Q: What surface of the target does the binder cover?

A: This antibody Fv covers two helices and neighboring loops of a P-II family nitrogen regulator from Bacillota. All structures and binding effects here are computed predictions, not laboratory measurements.

Q: The target sequence is: MDMLMIILNNEEDTDPVLQGLLDIGVRGATIIESTGMGRTLCTKVPMFGGLRTLFQECRPTNKTIFSVIRTKEKLREAIEFINSKLNLEKPGTGFMFVLPVSEAYGFASALDSEQK

The starting Fv is: VH: EVQLQQSGPELVQPGASVKISCKTSGYTHNYRKFHWVKQSHGKSLEWIGGILQKIEKTSYKQSFKDKATLTVDKSSSTAYMELNSLTSEDSAVYYCATRGLLYWGQGTLVTVSA VL: DILLTQSPAILSVSPGERVSFSCRASQSVYDELHWFQQRINGSPRLLIEYASTLVSGIPSRFSGSGSGTDFTLTINSVESEDIADYYCQQDEESPYTFGSGTKLEIK

Structure prediction before any mutation:
Amino acid sequence: MDMLMIILNNEEDTDPVLQGLLDIGVRGATIIESTGMGRTLCTKVPMFGGLRTLFQECRPTNKTIFSVIRTKEKLREAIEFINSKLNLEKPGTGFMFVLPVSEAYGFASALDSEQK
Amino acid sequence: EVQLQQSGPELVQPGASVKISCKTSGYTHNYRKFHWVKQSHGKSLEWIGGILQKIEKTSYKQSFKDKATLTVDKSSSTAYMELNSLTSEDSAVYYCATRGLLYWGQGTLVTVSA
Amino acid sequence: DILLTQSPAILSVSPGERVSFSCRASQSVYDELHWFQQRINGSPRLLIEYASTLVSGIPSRFSGSGSGTDFTLTINSVESEDIADYYCQQDEESPYTFGSGTKLEIK
């Protein structure tokens, strides 16, 4: 099984991405607010009496969405959907990667079919 | 809110093809996955396949791979299933569903005359 | 393919009784097990998703439990409108599969 990590620089993309994942059958995504190195550098106040605006598209935070996906079919569908929705090769859109997950525990444990 | 309206019943001859439509309303986005399900008289439900609207990626149960063709029309929010080379074993009610299997169409009866 | 075995094939109960439907998977489906109701001449209706989550708009007399390979749908107090066929379905892996169903009859 694998964890899909999606970093979204535009907050407006968050809801469309989540809705598409639901339609694929990917549930249990976690959303956190995060900051990248380039975004952090934009938070410093300039010396021009506060009128100096750092780049207008400079944002101090982005959204990170991640989900553990058990099947390769759903993982592939999710990756292809995200690539089609976001055009990640366009600068400033975001970043996506996959990590292997050796063990996962939670709401749907396979270790005990008699759970509670 | 979400409703799926399927095309009406079909009476067809063996060897013919039929194309069933499934039109959605009440959705606020166009990146949904449609599923198609077969139910023969007096039998359980059988998943045929699915199509992801946004990228038109299809998946099929192996037994339906040469029988069914799934397509979508993104502009009208309509999914289609075409069944080819019909035989009496294809006589069934066919459903479309979306949001996983949360929302279902009313079903389309296909009868292949002997 | 993952086989879902439902038992019994027919449940016959009186109104107000508690009834349970069994579904056993041939391999673990984790919590990717869902329950459907189908009344005569009707489309399937999702009752319980992910083993135990009650779908919005479904009466609270319905509940689901289990994980892995053994799952149960329960109707706390059966009503006459519950006459239907009940199916379990898994979407852990392709192809998605349904159980053979359990028919609920009211005496």

How are residues named?

A: Numbering is sequential along each chain. Binder residues carry HC (heavy chain) or LC (light chain); unprefixed residues are the target's.

Q: LC S94 grazes target E73. What does LC S94T do?

A: The predicted effect is neutral, so the starting design remains the baseline, the best so far. Threonine rests against E73 and hydrogen-bonds to it, apparently for little gain.

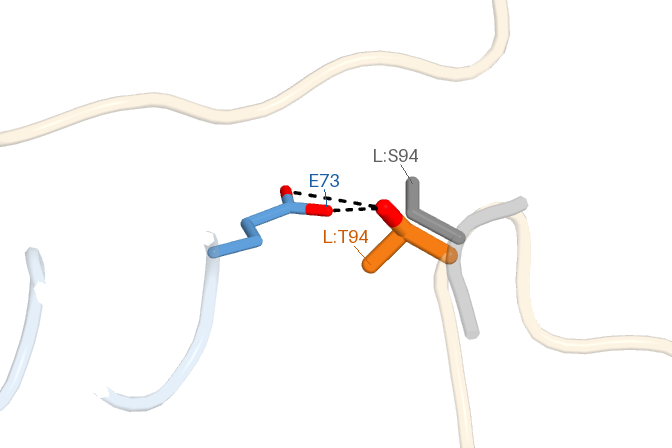
LC S94T beside target E73, with the old side chain gray, the new one orange and the target blue. These views use one predicted model apiece and draw its polar contacts as dashes; the discussion ignores those that don't recur across predictions.

Q: HC Y31 touches P16 and F81, HC L52 touches I24, HC I55 meets E80, and LC Y50 meets R27. What about HC Y31N + HC L52I + HC I55Y + LC Y50R?

A: That design comes out far behind in the prediction. It has no reliable pose, and the replacements' effects cannot be separated.

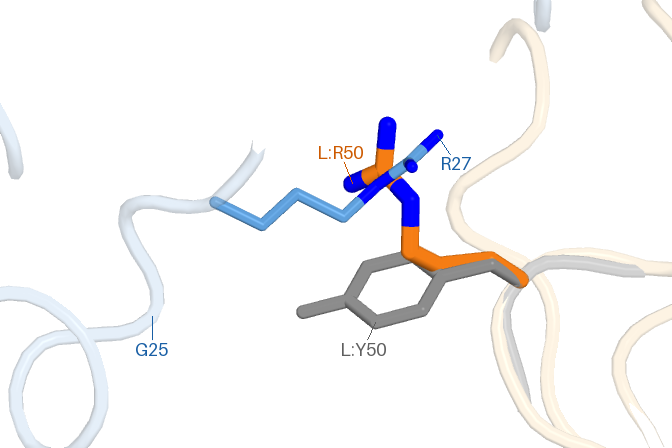
LC Y50R overlaid on the baseline pose, near target G25 and R27.

Q: And HC I55Y alone, next to E80?

A: It is a much poorer predicted binder, again without a dependable pose. The ring may be hard to accommodate in this version of the loop.

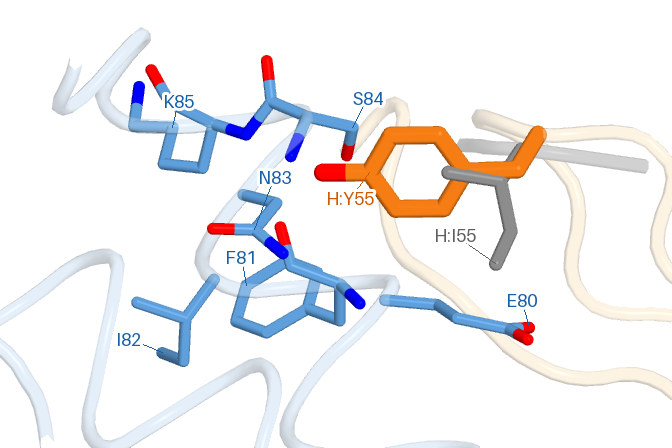
HC I55Y overlaid on the baseline pose, along target E80 through K85.

Q: HC R32 makes a backbone hydrogen bond with D23, and LC Y30 leans on R70. How does HC R32F + LC Y30D fare?

A: It is computed to be strongly unfavorable. Its placement is too uncertain for contacts to explain why.

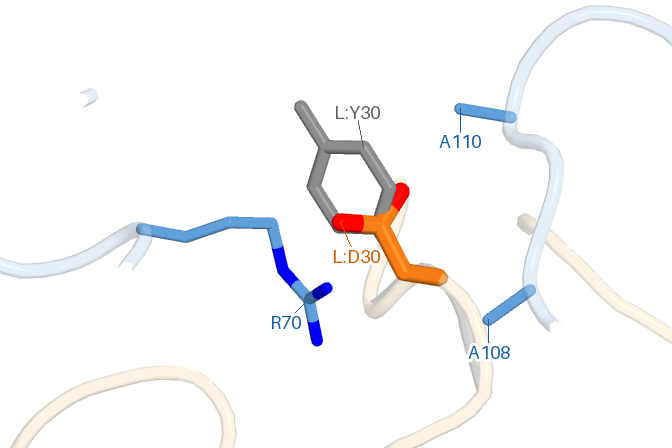
LC Y30D overlaid on the baseline pose, near target R70, A108 and A110.

Q: HC K54 lies against F81. What follows from HC K54L?

A: The predicted effect is positive, making this the baseline. Leucine contacts F81, S84 and K85, while HC Y31 reaches K85 and HC K33 gains a backbone hydrogen bond with D23. A nonpolar side chain probably suits the F81 ring better, and avoids placing positive charge near K85.

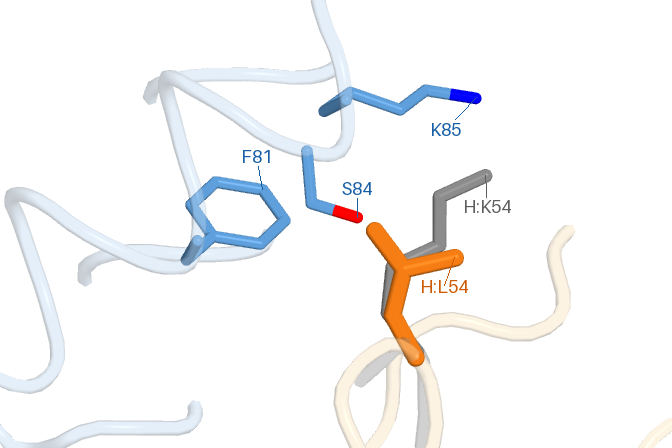
HC K54L with target F81, S84 and K85.

Q: HC K33 also pairs with E77, HC R99 brushes L22, D23 and L111, and LC Y30 touches R70 and F107. What of HC K33L + HC L54F + HC R99Y + LC Y30F?

A: The predicted effect is strongly negative, with no trustworthy pose. Losing the E77 salt bridge is one possible cause.

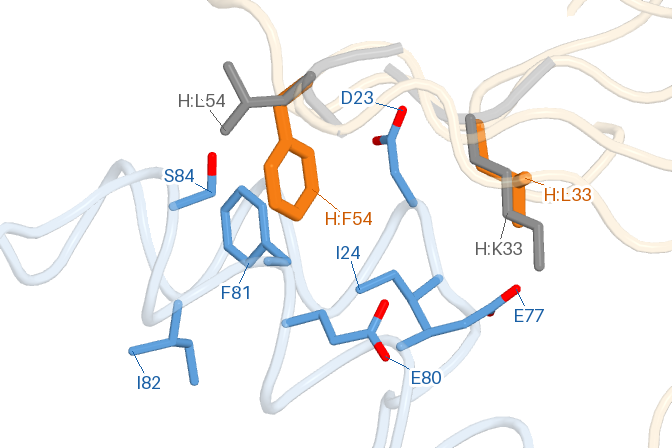
HC K33L + HC L54F overlaid on the baseline pose, near target D23, E77 and F81.

Q: And HC K33V + HC I55M + HC R99L + LC E49D? Those HC residues face D23, E77 and E80; LC E49 has no steady partner.

A: This falls far behind in the prediction and cannot be placed reliably. It too removes HC K33 and HC R99, though neither loss is isolated.

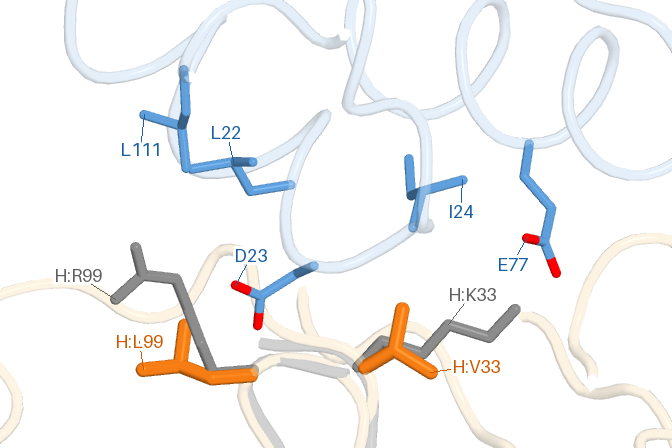
HC K33V + HC R99L overlaid on the baseline pose, near target L22, D23 and E77.

Q: HC T28 has no steady contact, HC R32 forms a salt bridge with D23, and LC Y50 and LC S94 hydrogen-bond to R27 and E73, respectively. What about HC T28N + HC R32Y + LC Y50P + LC S94T?

A: It is a better predicted binder and becomes the baseline. HC N28 stays unengaged, HC Y32 skims D23, LC P50 touches R27, and LC T94 adds packing to the E73 bond. R27 also gains a salt bridge with LC E32 and contact with LC E49. Proline may make room for these acids, but the credit belongs to the whole set.

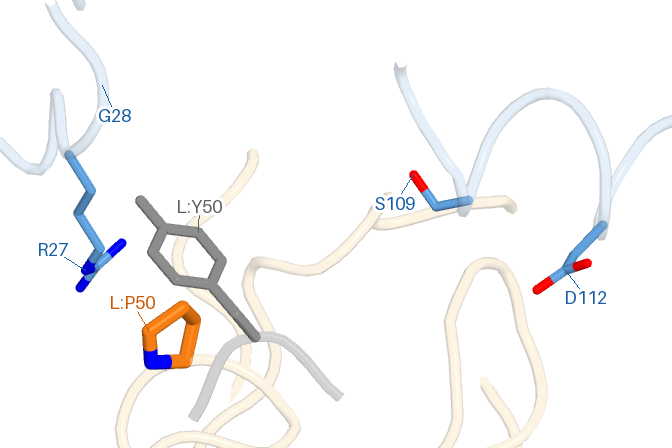
LC Y50P with target R27, G28, S109 and D112.

Q: HC S59 just reaches E77, and LC S28 lacks a steady partner. What does HC S59Y + LC S28N do?

A: It comes out level in the prediction and is not kept. Tyrosine hydrogen-bonds to E77, and HC Y31 to Q19, but such bonds may merely replace those with water.

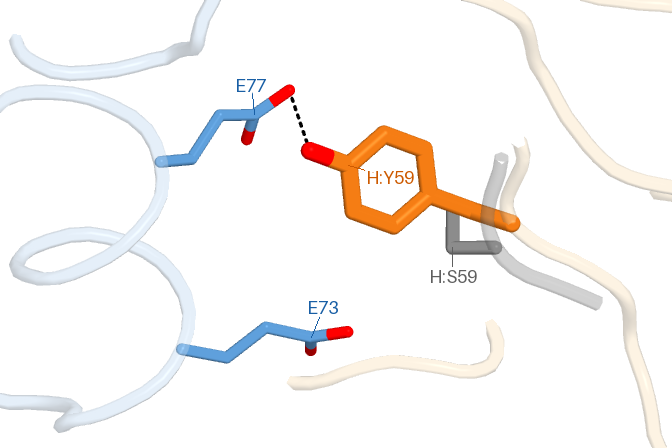
HC S59Y with target E73 and E77.

Q: HC Y32 and HC R99 skim D23, LC Y30 meets R70 and F107, and LC P50 meets R27. How does HC Y32D + HC R99K + LC Y30D + LC P50L compare?

A: It is computed to be highly unfavorable, with no clear pose. An acid near D23 or the loss of the ring beside R70 could contribute.

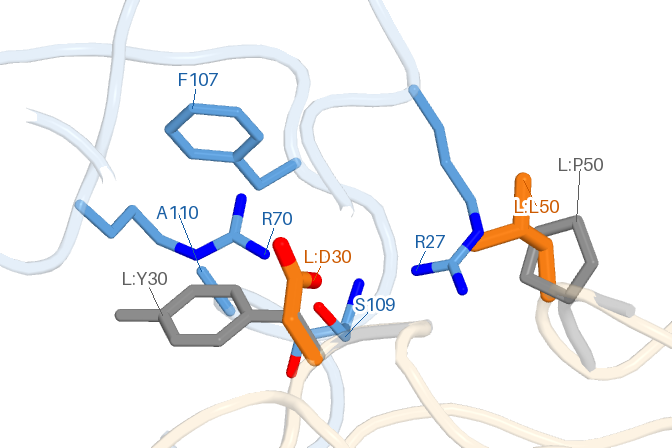
LC Y30D + LC P50L overlaid on the baseline pose, near target R27, R70 and F107.

Q: HC G100 grazes D23, and LC T94 bonds to E73. What about HC G100N + LC T94S?

A: This comes out ahead in the prediction and is the new baseline. HC N100 makes a backbone hydrogen bond with D23, serine keeps the E73 bond, HC Y31 bonds to Q19, and LC E32 settles against R27. Asparagine is the likelier cause, since serine and threonine look interchangeable in the starting design.

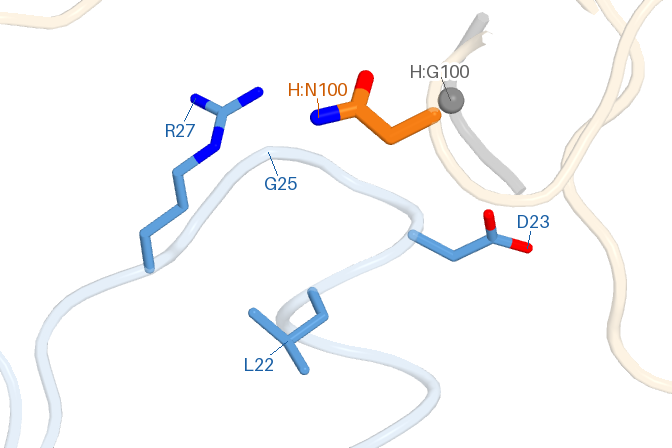
HC G100N with target L22, D23, G25 and R27.

Q: HC Y31 now contacts P16, Q19, F81 and K85, while HC I55 still meets E80. What follows from HC Y31G + HC I55Y?

A: The predicted effect is negative. Glycine only brushes D23, so lost aromatic packing is a plausible reason. HC Y55 does fit here, against E80 and S84, suggesting that its effect depends on its neighbors.

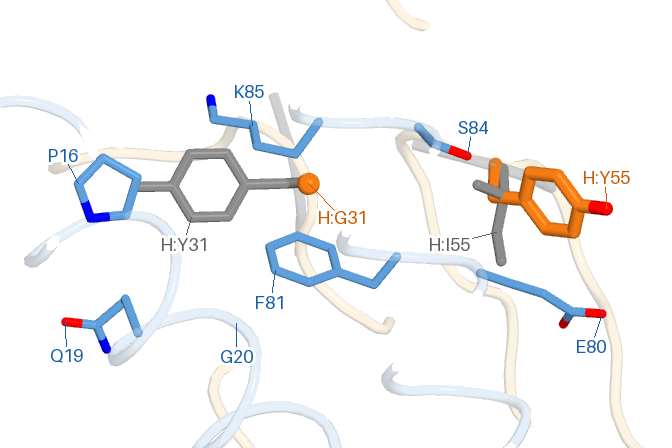
HC Y31G + HC I55Y with target P16, Q19, E80, F81 and S84.

Q: And HC Y31R + LC D91T, replacing that same tyrosine and an aspartate that bonds to R27 and K74?

A: The result is a poorer predicted binder. Arginine finds no steady partner. Threonine keeps the backbone hydrogen bond with K74 but loses the R27 salt bridge, and LC E32 and LC E49 stop packing against R27. Either replacement could be responsible.

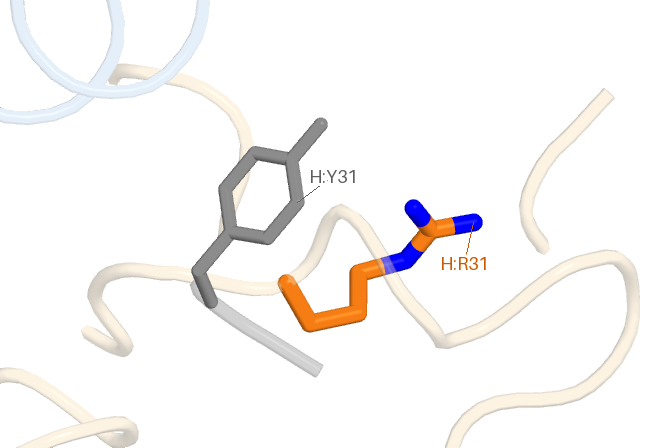
HC Y31R, with the baseline binder overlaid on the new pose and no target residue close enough to draw.

Q: What about HC I55V + LC S28K, at the E80 contact and the unengaged serine?

A: Predicted binding is about unchanged, and the baseline stays. Valine still reaches E80 and lysine finds no partner, so isoleucine's extra carbon seems dispensable.

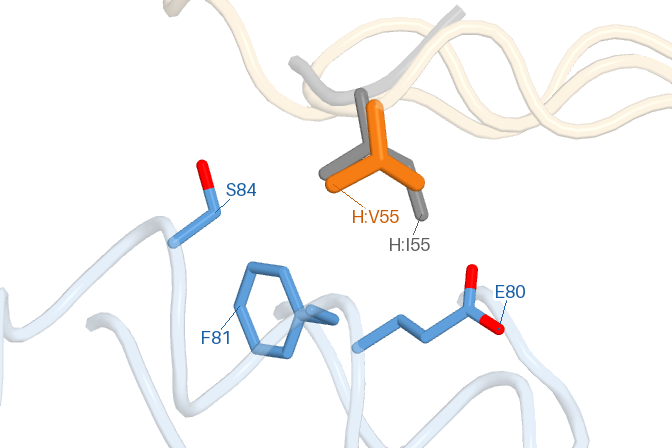
HC I55V with target E80, F81 and S84.

Q: LC Y30 rests against R70. What does LC Y30S do?

A: Its predicted effect is large and negative. Serine still touches R70, but R27 loses its hydrogen bond with LC H34 and its packing with LC E32. The ring probably covers R70 better and helps position the surrounding loop.

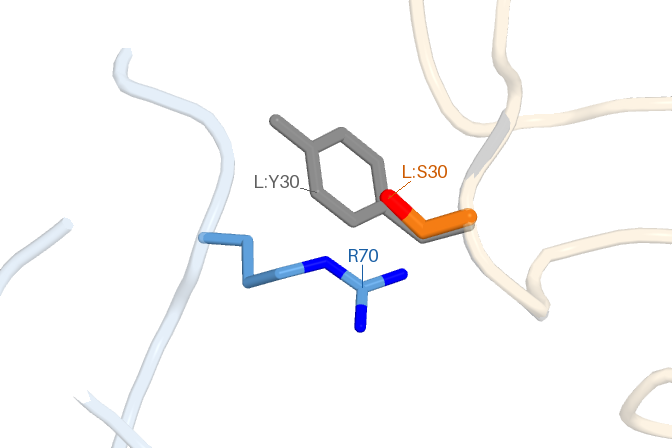
LC Y30S beside target R70, with the baseline binder overlaid on the new pose.

Q: And LC Y30F + LC S94N, at the R70 and E73 contacts?

A: The pair is computed to be roughly neutral and is not kept. Phenylalanine lies against R70 and F107, and asparagine maintains the E73 bond. This suggests that the tyrosine's ring matters more than its hydroxyl.

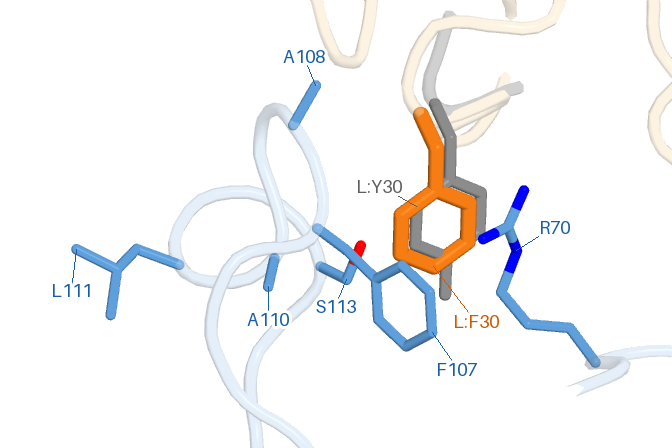
LC Y30F with target R70, F107 and nearby residues.

Q: Which design is best overall?

A: The one carrying HC T28N + HC R32Y + HC K54L + HC G100N + LC Y50P. It is a far better predicted binder than the start, with a confidently modelled interface.

Its sequence is: VH: EVQLQQSGPELVQPGASVKISCKTSGYNHNYYKFHWVKQSHGKSLEWIGGILQLIEKTSYKQSFKDKATLTVDKSSSTAYMELNSLTSEDSAVYYCATRNLLYWGQGTLVTVSA VL: DILLTQSPAILSVSPGERVSFSCRASQSVYDELHWFQQRINGSPRLLIEPASTLVSGIPSRFSGSGSGTDFTLTINSVESEDIADYYCQQDEESPYTFGSGTKLEIK

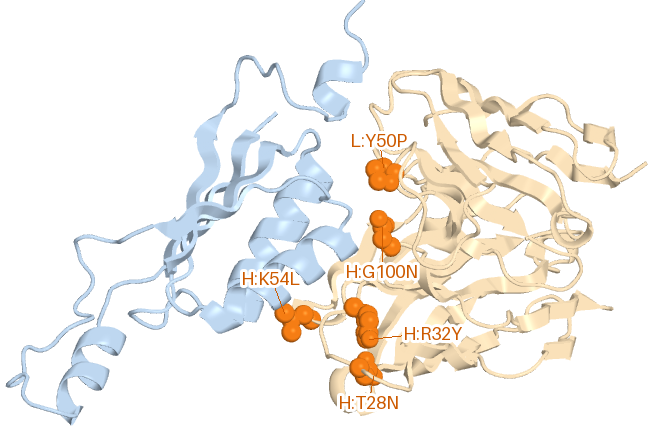
The final complex, with the target pale blue, the binder pale orange and side chains that differ from the start as orange spheres.

Q: What does this target want from a binder?

A: On the helices, the predictions favor an aromatic HC Y31 and a nonpolar HC L54 around F81, with HC L52 against I24 and isoleucine or valine at HC 55. HC K33 and HC K57 supply positive charge for E77 and E80, while HC K33, HC R99 and HC N100 make backbone hydrogen bonds with D23.

At the loops, they favor a ring at LC 30 and acids around R27 and R70: LC E32, LC E49, LC D91 and LC E92, with compact LC P50 alongside. Serine, threonine or asparagine can serve at LC 94.

They argue against removing the ring at LC 30 or putting tyrosine at HC 55. Less certainly, because those replacements come in groups, they also discourage giving up HC Y31, HC K33, HC R99 or LC D91.